# A nanobody against a cyanobacterial restriction endonuclease domain

The starting design is a nanobody (VHH) that sits across a helix and the neighboring strands of its target, a restriction endonuclease domain-containing protein from unclassified Cyanobacteriota. All structures and binding effects described here are computed predictions, and none has been measured.

Target sequence: MIPENLLNQAARWGFRYEVDKCGMTSIYSNNPDDRWKLELVSDRWILKINEIPQINFVSTEALQFLERQWLQNKTNNSGETDTE

Starting nanobody: QVQLVETGGGLVQPGGSLRLSCTASGFKVRDYTTTWYRQAPGKQRELVAVIIFFADKTNYTDSVRGRFTISRDNTKNMVYLQMNSLKPEDTAVYYCNVDFKNSWGQGTQVTVSS

The predicted pose of the binder on its target:
Amino acid sequence: MIPENLLNQAARWGFRYEVDKCGMTSIYSNNPDDRWKLELVSDRWILKINEIPQINFVSTEALQFLERQWLQNKTNNSGETDTE
Amino acid sequence: QVQLVETGGGLVQPGGSLRLSCTASGFKVRDYTTTWYRQAPGKQRELVAVIIFFADKTNYTDSVRGRFTISRDNTKNMVYLQMNSLKPEDTAVYYCNVDFKNSWGQGTQVTVSS
């Protein structure tokens, strides 16, 4: 239930996620320049940087991380439509 | 305009200390995860330390754990890497980076040599 809501919110923010056949869940950045991913292990989201585990998040922290990444991507992307 | 500038490098003897600074402009460091990386000549760039902005969670690569401390000063909009007990193996160009981007500044050279 928390994982389902988190995945739904991540998808709404545009993050890709995969659930493998063993039920292991990973969330990836949709920005190809980013080098992070979150991997769900038991009840913790492991932040990996360049595939090396760095930080463990509880679900609320994982949501904060994702929200911040989404806000940054939104700011970076929305400025160019053009006006110029 | 978003920019990061690394400073504080230099020549130091083994066992010495340096404090590197990462000065941000165009954004607030309190809103971003900051990492320090280093690259020695002929080697791949490696992660040294990370600080997660919202929880003050940190991590370090094993070779520097206990000797280096990453920290953040939100008032000055800076992130620091305090490097103690320096060894010749720490010789490298050090870079700060935000939000895991694959975009790098010029870095600051640290040389540990007698």

Numbering is sequential along each chain and follows no antibody scheme. The nanobody's CDR1 loop meets the target helix at Arg68 and Gln72, while CDR2 spans that helix and the strand from Gln54 to Phe57. In CDR3, Phe100 rests among target Trp36, Ile49 and Phe65. Each step mutates the parent, meaning the best nanobody so far.

## The CDR loops and the target helix

What does Ile52→Val + Phe53→Val + Thr58→Met + Lys101→Gly do?

In the parent, Ile52 lies against target Ile55 and Phe57, and Phe53 against target Arg68. Thr58 grazes target Ile55, and Lys101 forms a salt bridge with target Asp34. The step is a predicted loss, so the parent stays. The variant cannot be placed reliably on the target. Shrinking several contact side chains may be the cause, but no single mutation can be blamed.

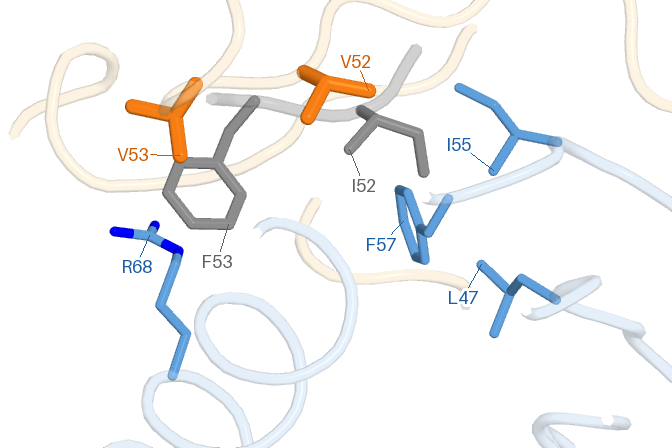
Ile52→Val and Phe53→Val, with old side chains in gray, new ones in orange, and target Ile55, Phe57 and Arg68 in blue. These views use one predicted model apiece and draw its polar contacts as dashes; only those that persist from model to model count as bonds in the text.

How does Tyr32→Ser + Ala55→Leu + Thr58→Met + Asp99→Asn fare?

The binder's Tyr32 and Asp99 both touch and hydrogen-bond to target Gln72, while Ala55 just reaches target Glu61 and Thr58 grazes target Ile55. The combination is computed to be favorable and becomes the parent.

Leu55 now nestles against target Phe57, Glu61 and Gln64, and Asn99 keeps the hydrogen bond, while Ser32 and Met58 make only faint contact. Elsewhere, Val50 gains contact with target Ile49 and Gln54, and Ile52 with target Phe65. Phe53 leaves target Arg68, and Phe54 leaves target Phe57 and Glu61. Leucine plausibly fills space that alanine left open, though its effect is not isolated.

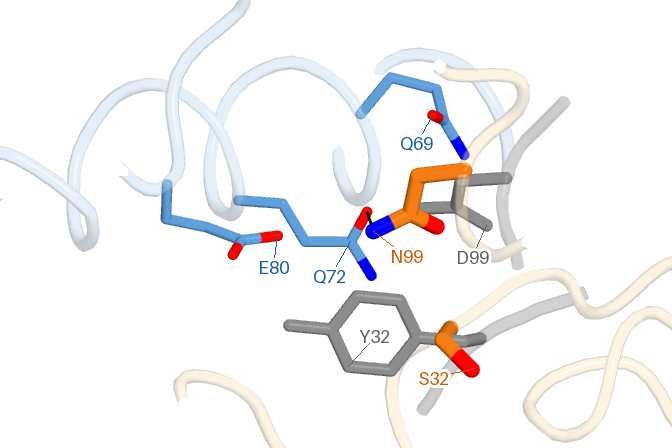
Asp99→Asn and Tyr32→Ser beside target Gln69, Gln72 and Glu80.

What happens with Thr33→Val alone?

Thr33, in CDR1, only brushes target Phe65 and Gln69. The mutation is a predicted gain and is carried forward. Val33 settles against target Phe65 and Phe100 reaches target Gln69, although framework Leu47 loses contact with target Gln54 and Asn102 loses a hydrogen bond to target Arg35. Valine has nearly threonine's shape, with a methyl in place of the hydroxyl, which probably suits the neighboring aromatic ring better.

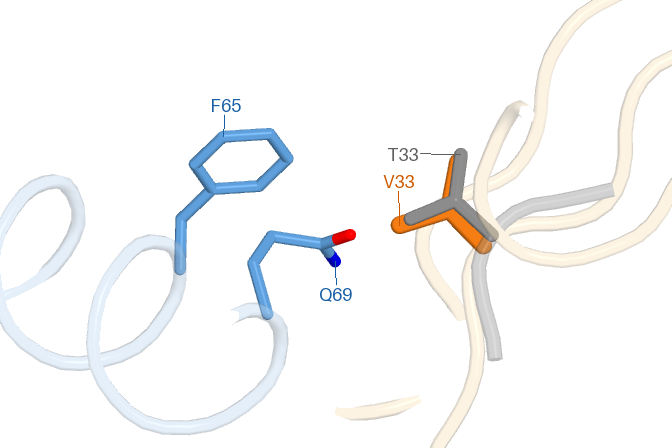
Thr33→Val next to target Phe65 and Gln69.

What is the effect of Arg30→Ser?

Arg30, in CDR1, makes glancing contact with target Arg68. The mutation is predicted to be about neutral and is not kept. Serine is just as peripheral, which suggests that the positive charge here matters little.

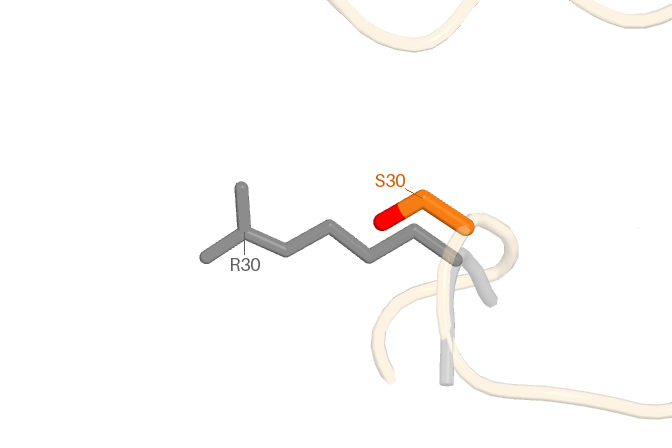
Arg30→Ser, with no target residue near enough to draw.

Where does Asp31→Glu + Ile52→Thr lead?

Asp31 forms a salt bridge with target Arg68, and Ile52 sits among target Ile55, Phe57 and Phe65. A large loss is predicted, and the pair is dropped. No dependable pose emerges. Threonine would bring a hydroxyl into a nonpolar cluster, a likely cost, though the longer glutamate may also contribute.

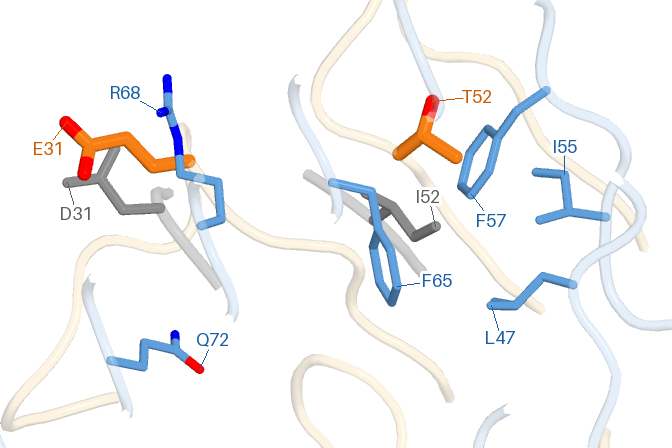
Ile52→Thr and Asp31→Glu with target Ile55, Phe57, Phe65 and Arg68.

What comes of Val33→Tyr + Phe54→Pro + Leu55→Ile + Asn102→Gln?

Val33 touches target Phe65, Phe54 covers target Phe65 and Arg68, and Leu55 meets target Phe57, Glu61 and Gln64. Asn102 skims target Asp33 and Arg35. This set is expected to hurt badly and is discarded. Its placement is uncertain, but proline could distort CDR2 while removing an aromatic ring, and tyrosine may be too bulky for valine's place.

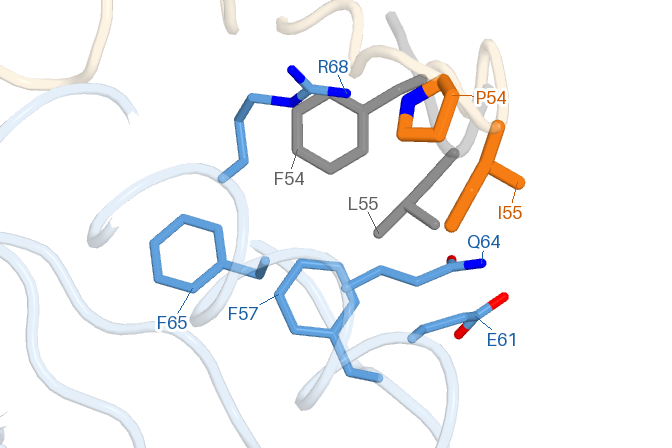
Leu55→Ile and Phe54→Pro near target Phe57, Glu61, Gln64, Phe65 and Arg68.

## CDR2 between helix and strand

How does the design respond to Phe53→Val + Phe54→Tyr?

By now Phe53 has no lasting target contact, while Phe54 lies over target Phe65 and Arg68. The pair is expected to help, and both mutations enter the parent. Tyr54 keeps the ring's contacts and adds target Gln64. Binder Leu47 regains target Gln54, while Ile52 loses target Phe65. Tyrosine's polar tip may suit the helix's polar side chains, though a contribution from Val53 cannot be excluded.

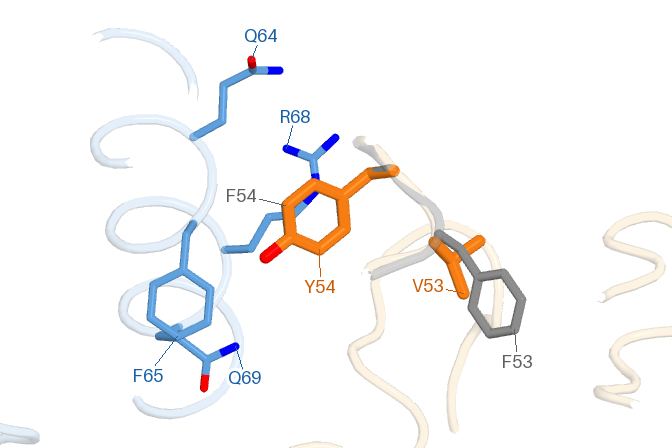
Phe54→Tyr and Phe53→Val alongside target Gln64, Phe65, Arg68 and Gln69.

What about Val50→Ser + Tyr54→Gln?

Val50 rests on target Ile49 and Gln54, and Tyr54 on target Gln64, Phe65 and Arg68. The step is computed to be strongly unfavorable and is rejected. There is no trustworthy pose to inspect, but both mutations trade nonpolar surface for polar groups, which probably weakens packing against strands and helix together.

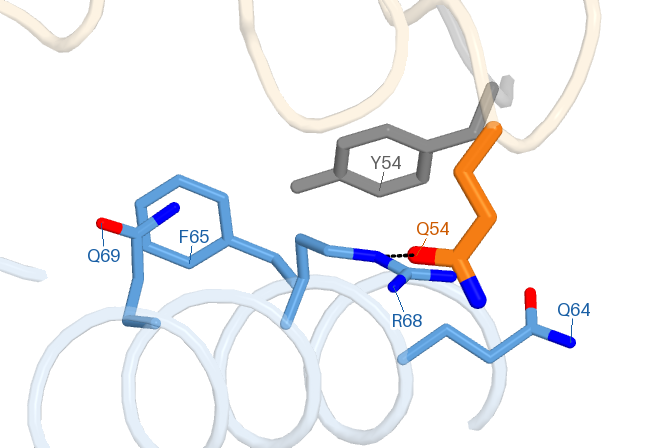
Tyr54→Gln with target Gln64, Phe65, Arg68 and Gln69.

What does Arg30→Ser do in this parent?

Here Arg30 has no persistent contact with the target. The prediction is essentially unchanged, so arginine stays. Serine finds no partner either, as expected of a position outside the interface.

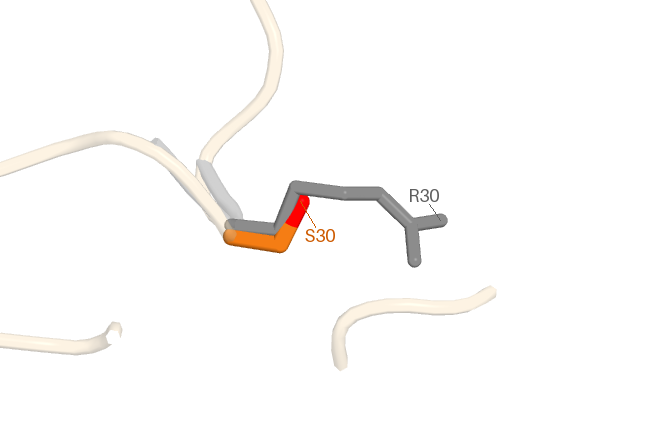
Arg30→Ser, with no target residue within drawing range.

How does Asn59→Thr compare with the parent?

Asn59 lies against target Gln54 and hydrogen-bonds to both its backbone and its side chain. The result is a predicted loss, and asparagine is retained. Thr59 keeps the backbone bond and touches target Gln54 and Ile55, but the side-chain bond disappears, as does Val50's contact with target Gln54. The shorter, branched threonine apparently cannot match the reach of the amide.

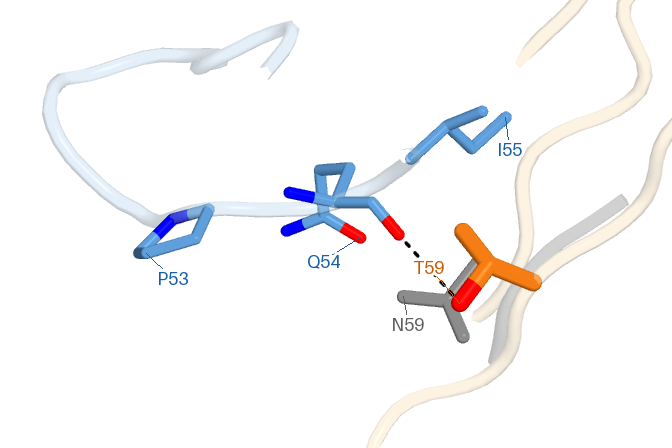
Asn59→Thr beside target Pro53, Gln54 and Ile55.

## The aromatic contacts and their charged rim

What follows from Leu55→Tyr + Asn59→Leu + Asn99→Pro + Phe100→Val?

Leu55 contacts target Phe57, Glu61 and Gln64, while Asn59 and Asn99 hydrogen-bond to target Gln54 and Gln72, respectively. Phe100 fits among target Trp36, Ile49, Phe65 and Gln69. The predicted loss is large, and the parent stands. No clear binding arrangement is found. Removing the amides and the CDR3 ring probably costs both hydrogen bonding and packing, in unknown shares.

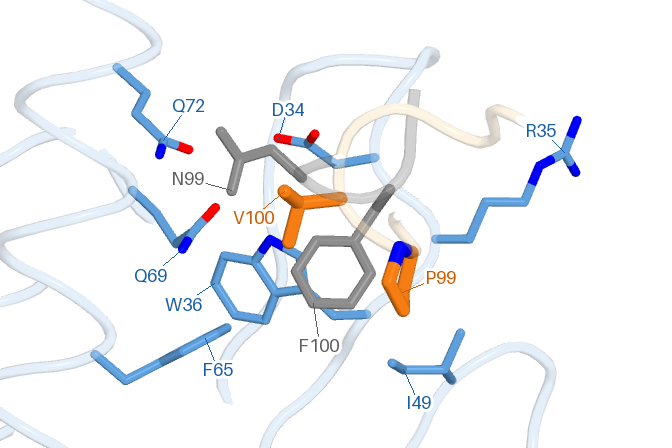
Phe100→Val and Asn99→Pro near target Trp36, Ile49, Phe65 and Gln72.

And Asp31→Gly + Leu55→Glu + Phe100→Leu + Lys101→Tyr?

Asp31 and Lys101 pair with the opposite charges of target Arg68 and Asp34. Leu55 sits by target Phe57 and Glu61, and Phe100 in the patch around target Trp36. The set is expected to hurt severely and is not adopted. Its pose is unreliable, so any reason is tentative: Glu55 could repel target Glu61, and leucine may not fill the space left by Phe100.

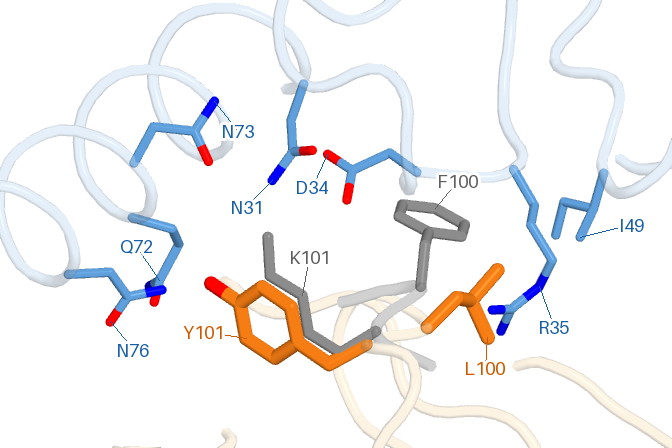
Phe100→Leu and Lys101→Tyr, laid onto the parent's pose, with target Asp34, Arg35, Ile49 and Gln72.

What is predicted for Tyr54→Trp + Leu55→Met + Asn99→Ser + Lys101→His?

Tyr54 and Leu55 lie along the helix around target Gln64, Asn99 bonds to target Gln72, and Lys101 pairs with target Asp34. The step is computed to be unfavorable and is set aside. Met55 preserves leucine's contacts, and Trp54 keeps target Phe65 and Arg68 but misses Gln64. Neither Ser99 nor His101 holds a steady contact, so the lost polar links of CDR3 may explain part of the decline.

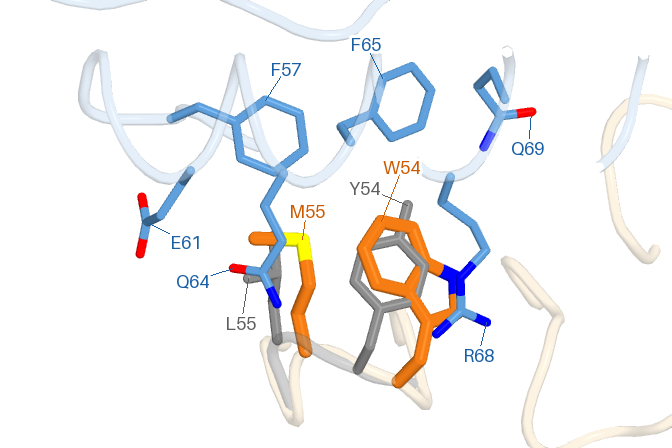
Leu55→Met and Tyr54→Trp with target Phe57, Glu61, Gln64, Phe65 and Arg68.

How does Asp31→Thr + Tyr54→Phe + Lys57→Tyr + Phe100→Ile turn out?

Asp31 and Tyr54 both engage target Arg68, and Phe100 occupies the patch at target Trp36. Lys57 stretches over target Ile55 and Phe57, bonds to the backbone of target Asn56 and forms a salt bridge with target Glu61. This is a large predicted loss, and nothing is kept. The variant has no convincing pose. Tyrosine is unlikely to replace lysine's flexible chain and charged tip, but the other mutations may matter as much.

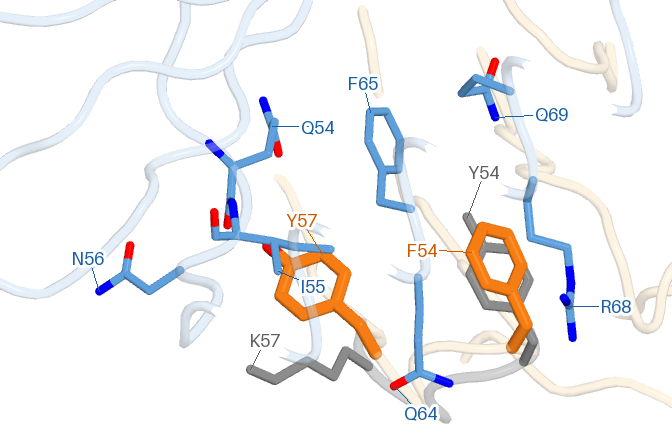
Lys57→Tyr and Tyr54→Phe, laid onto the parent's pose, with target Ile55, Asn56, Gln64, Phe65 and Arg68.

What does Val33→Ile + Tyr54→Phe + Met58→Ala + Lys101→Arg bring?

Val33 touches target Phe65, and Tyr54 spans target Gln64, Phe65 and Arg68. Met58 brushes target Ile55, and Lys101 pairs with target Asp34. Together the mutations are expected to hurt, leaving the parent in place. Ile33 and Ala58 make much the same contacts as before, but Phe54 loses target Gln64 and Arg101 does not sustain the salt bridge. Those losses are the likeliest causes, and a positive charge alone seems insufficient at binder position 101.

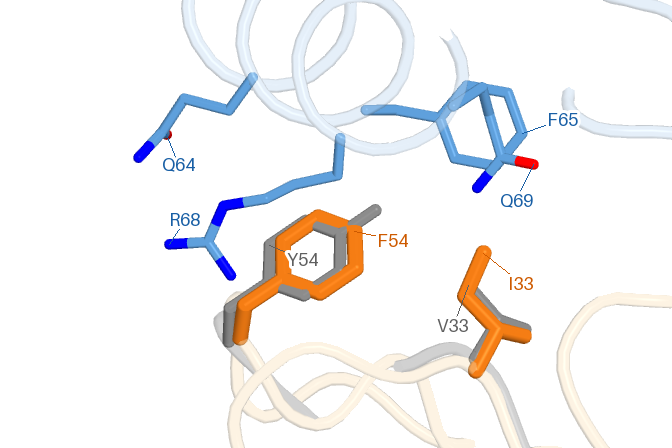
Tyr54→Phe and Val33→Ile beside target Gln64, Phe65, Arg68 and Gln69.

## The flanks of the binding site

What happens with Asp31→Trp + Thr34→Met?

The binder's Asp31 forms its salt bridge with target Arg68, while Thr34 has no regular target contact. The pair is a predicted gain and becomes the parent. Trp31 lies against target Arg68, and Met34 stays out of contact. A broad aromatic face can suit arginine through packing and cation–π attraction, which may outweigh an exposed salt bridge. Met34 could also act indirectly.

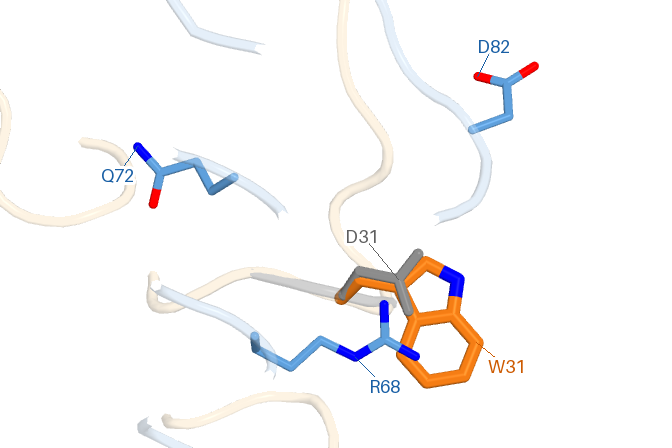
Asp31→Trp with target Arg68, Gln72 and Asp82.

How does Leu55→Glu + Asn59→Asp fare?

Leu55 touches target Phe57, Glu61 and Gln64, and Asn59 hydrogen-bonds to target Gln54. The pair is computed to be highly unfavorable and is dropped.

The nanobody shifts, leaving Glu55 just grazing target Gln64 and Asp59 without a stable partner. Binder Leu47, Val50 and Tyr54 lose target Ile49, Gln54 and Phe65, respectively. New hydrogen bonds, from Tyr37 to target Arg35 and Gln54 and from Asn97 to target Arg35, do not compensate. Glu55 is probably repelled by target Glu61, and aspartate lacks the hydrogen-bond donor of asparagine's side chain.

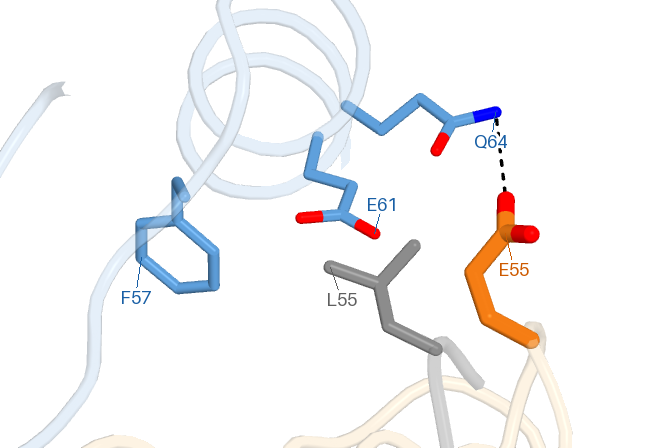
Leu55→Glu near target Phe57, Glu61 and Gln64.

Where does Gly26→Gln + Asn99→Tyr + Phe100→Trp + Asn102→Asp lead?

Gly26 and Asn102 lightly touch target Glu80 and Arg35, respectively. Asn99 rests against target Gln72, and Phe100 against target Trp36, Ile49, Phe65 and Gln69. A loss is predicted, so the parent is retained.

Tyr99 keeps target Gln72, Trp100 adds target Asp34 to the old ring's contacts, and Asp102 gains a salt bridge with target Arg35. Gln26 falls out of contact, and Val50 loses target Ile55. The contacts do not readily explain this outcome.

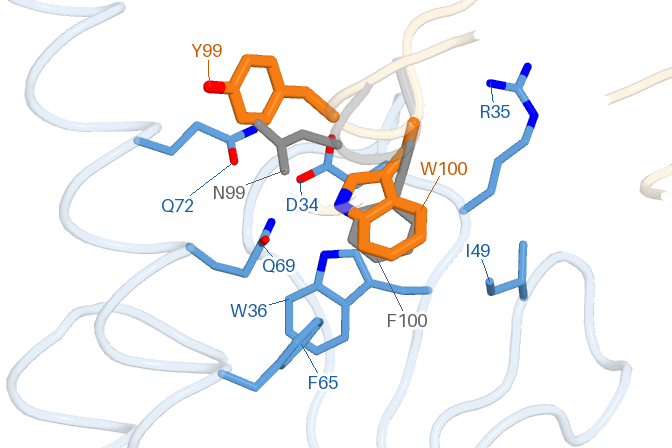
Phe100→Trp and Asn99→Tyr among target Asp34, Trp36, Ile49, Phe65 and Gln72.

What is the effect of Met34→Ile?

Met34 makes no sustained contact with the target. The mutation is computed to be about neutral, and methionine stays. Ile34 is equally uninvolved, which fits the idea that Trp31 supplies the earlier predicted gain, without proving it.

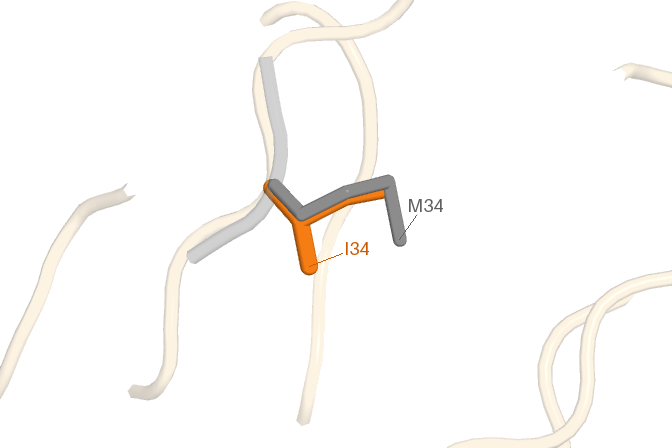
Met34→Ile, with no target residue close enough to show.

## The interface as a whole

The best design carries Asp31→Trp + Tyr32→Ser + Thr33→Val + Thr34→Met + Phe53→Val + Phe54→Tyr + Ala55→Leu + Thr58→Met + Asp99→Asn. It is a large predicted gain over the start, and its interface is modelled with confidence.

Final nanobody: QVQLVETGGGLVQPGGSLRLSCTASGFKVRWSVMTWYRQAPGKQRELVAVIIVYLDKMNYTDSVRGRFTISRDNTKNMVYLQMNSLKPEDTAVYYCNVNFKNSWGQGTQVTVSS

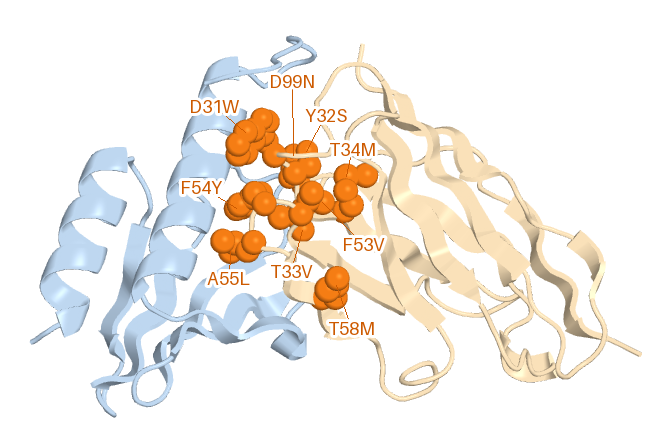
The whole final complex, with the target pale blue, the nanobody pale orange and the side chains that differ from the start as orange spheres.

The predictions favor a binder that covers the target helix with nonpolar and aromatic side chains: Trp31 on target Arg68, Val33 on target Phe65, Tyr54 across target Gln64, Phe65 and Arg68, and Leu55 by target Phe57 and Glu61. Of these, only Val33 is tested alone. The binder's Leu47, Val50 and Ile52 extend this surface over the strands, and Phe100 occupies the patch at target Trp36 and Ile49.

Around that core, they favor polar side chains of suitable reach: Asn59 for target Gln54, Lys57 for target Glu61 and the Asn56 backbone, Asn99 by target Gln72, and Lys101 for target Asp34. Binder positions 30 and 34 tolerate the replacements tried.

They disfavor trading the Asn59 amide for threonine. On the less direct evidence of combined mutations, they also disfavor an acid at binder position 55, small polar residues at 50 or 52, loss of the ring at 54 or 100, and replacement of either lysine.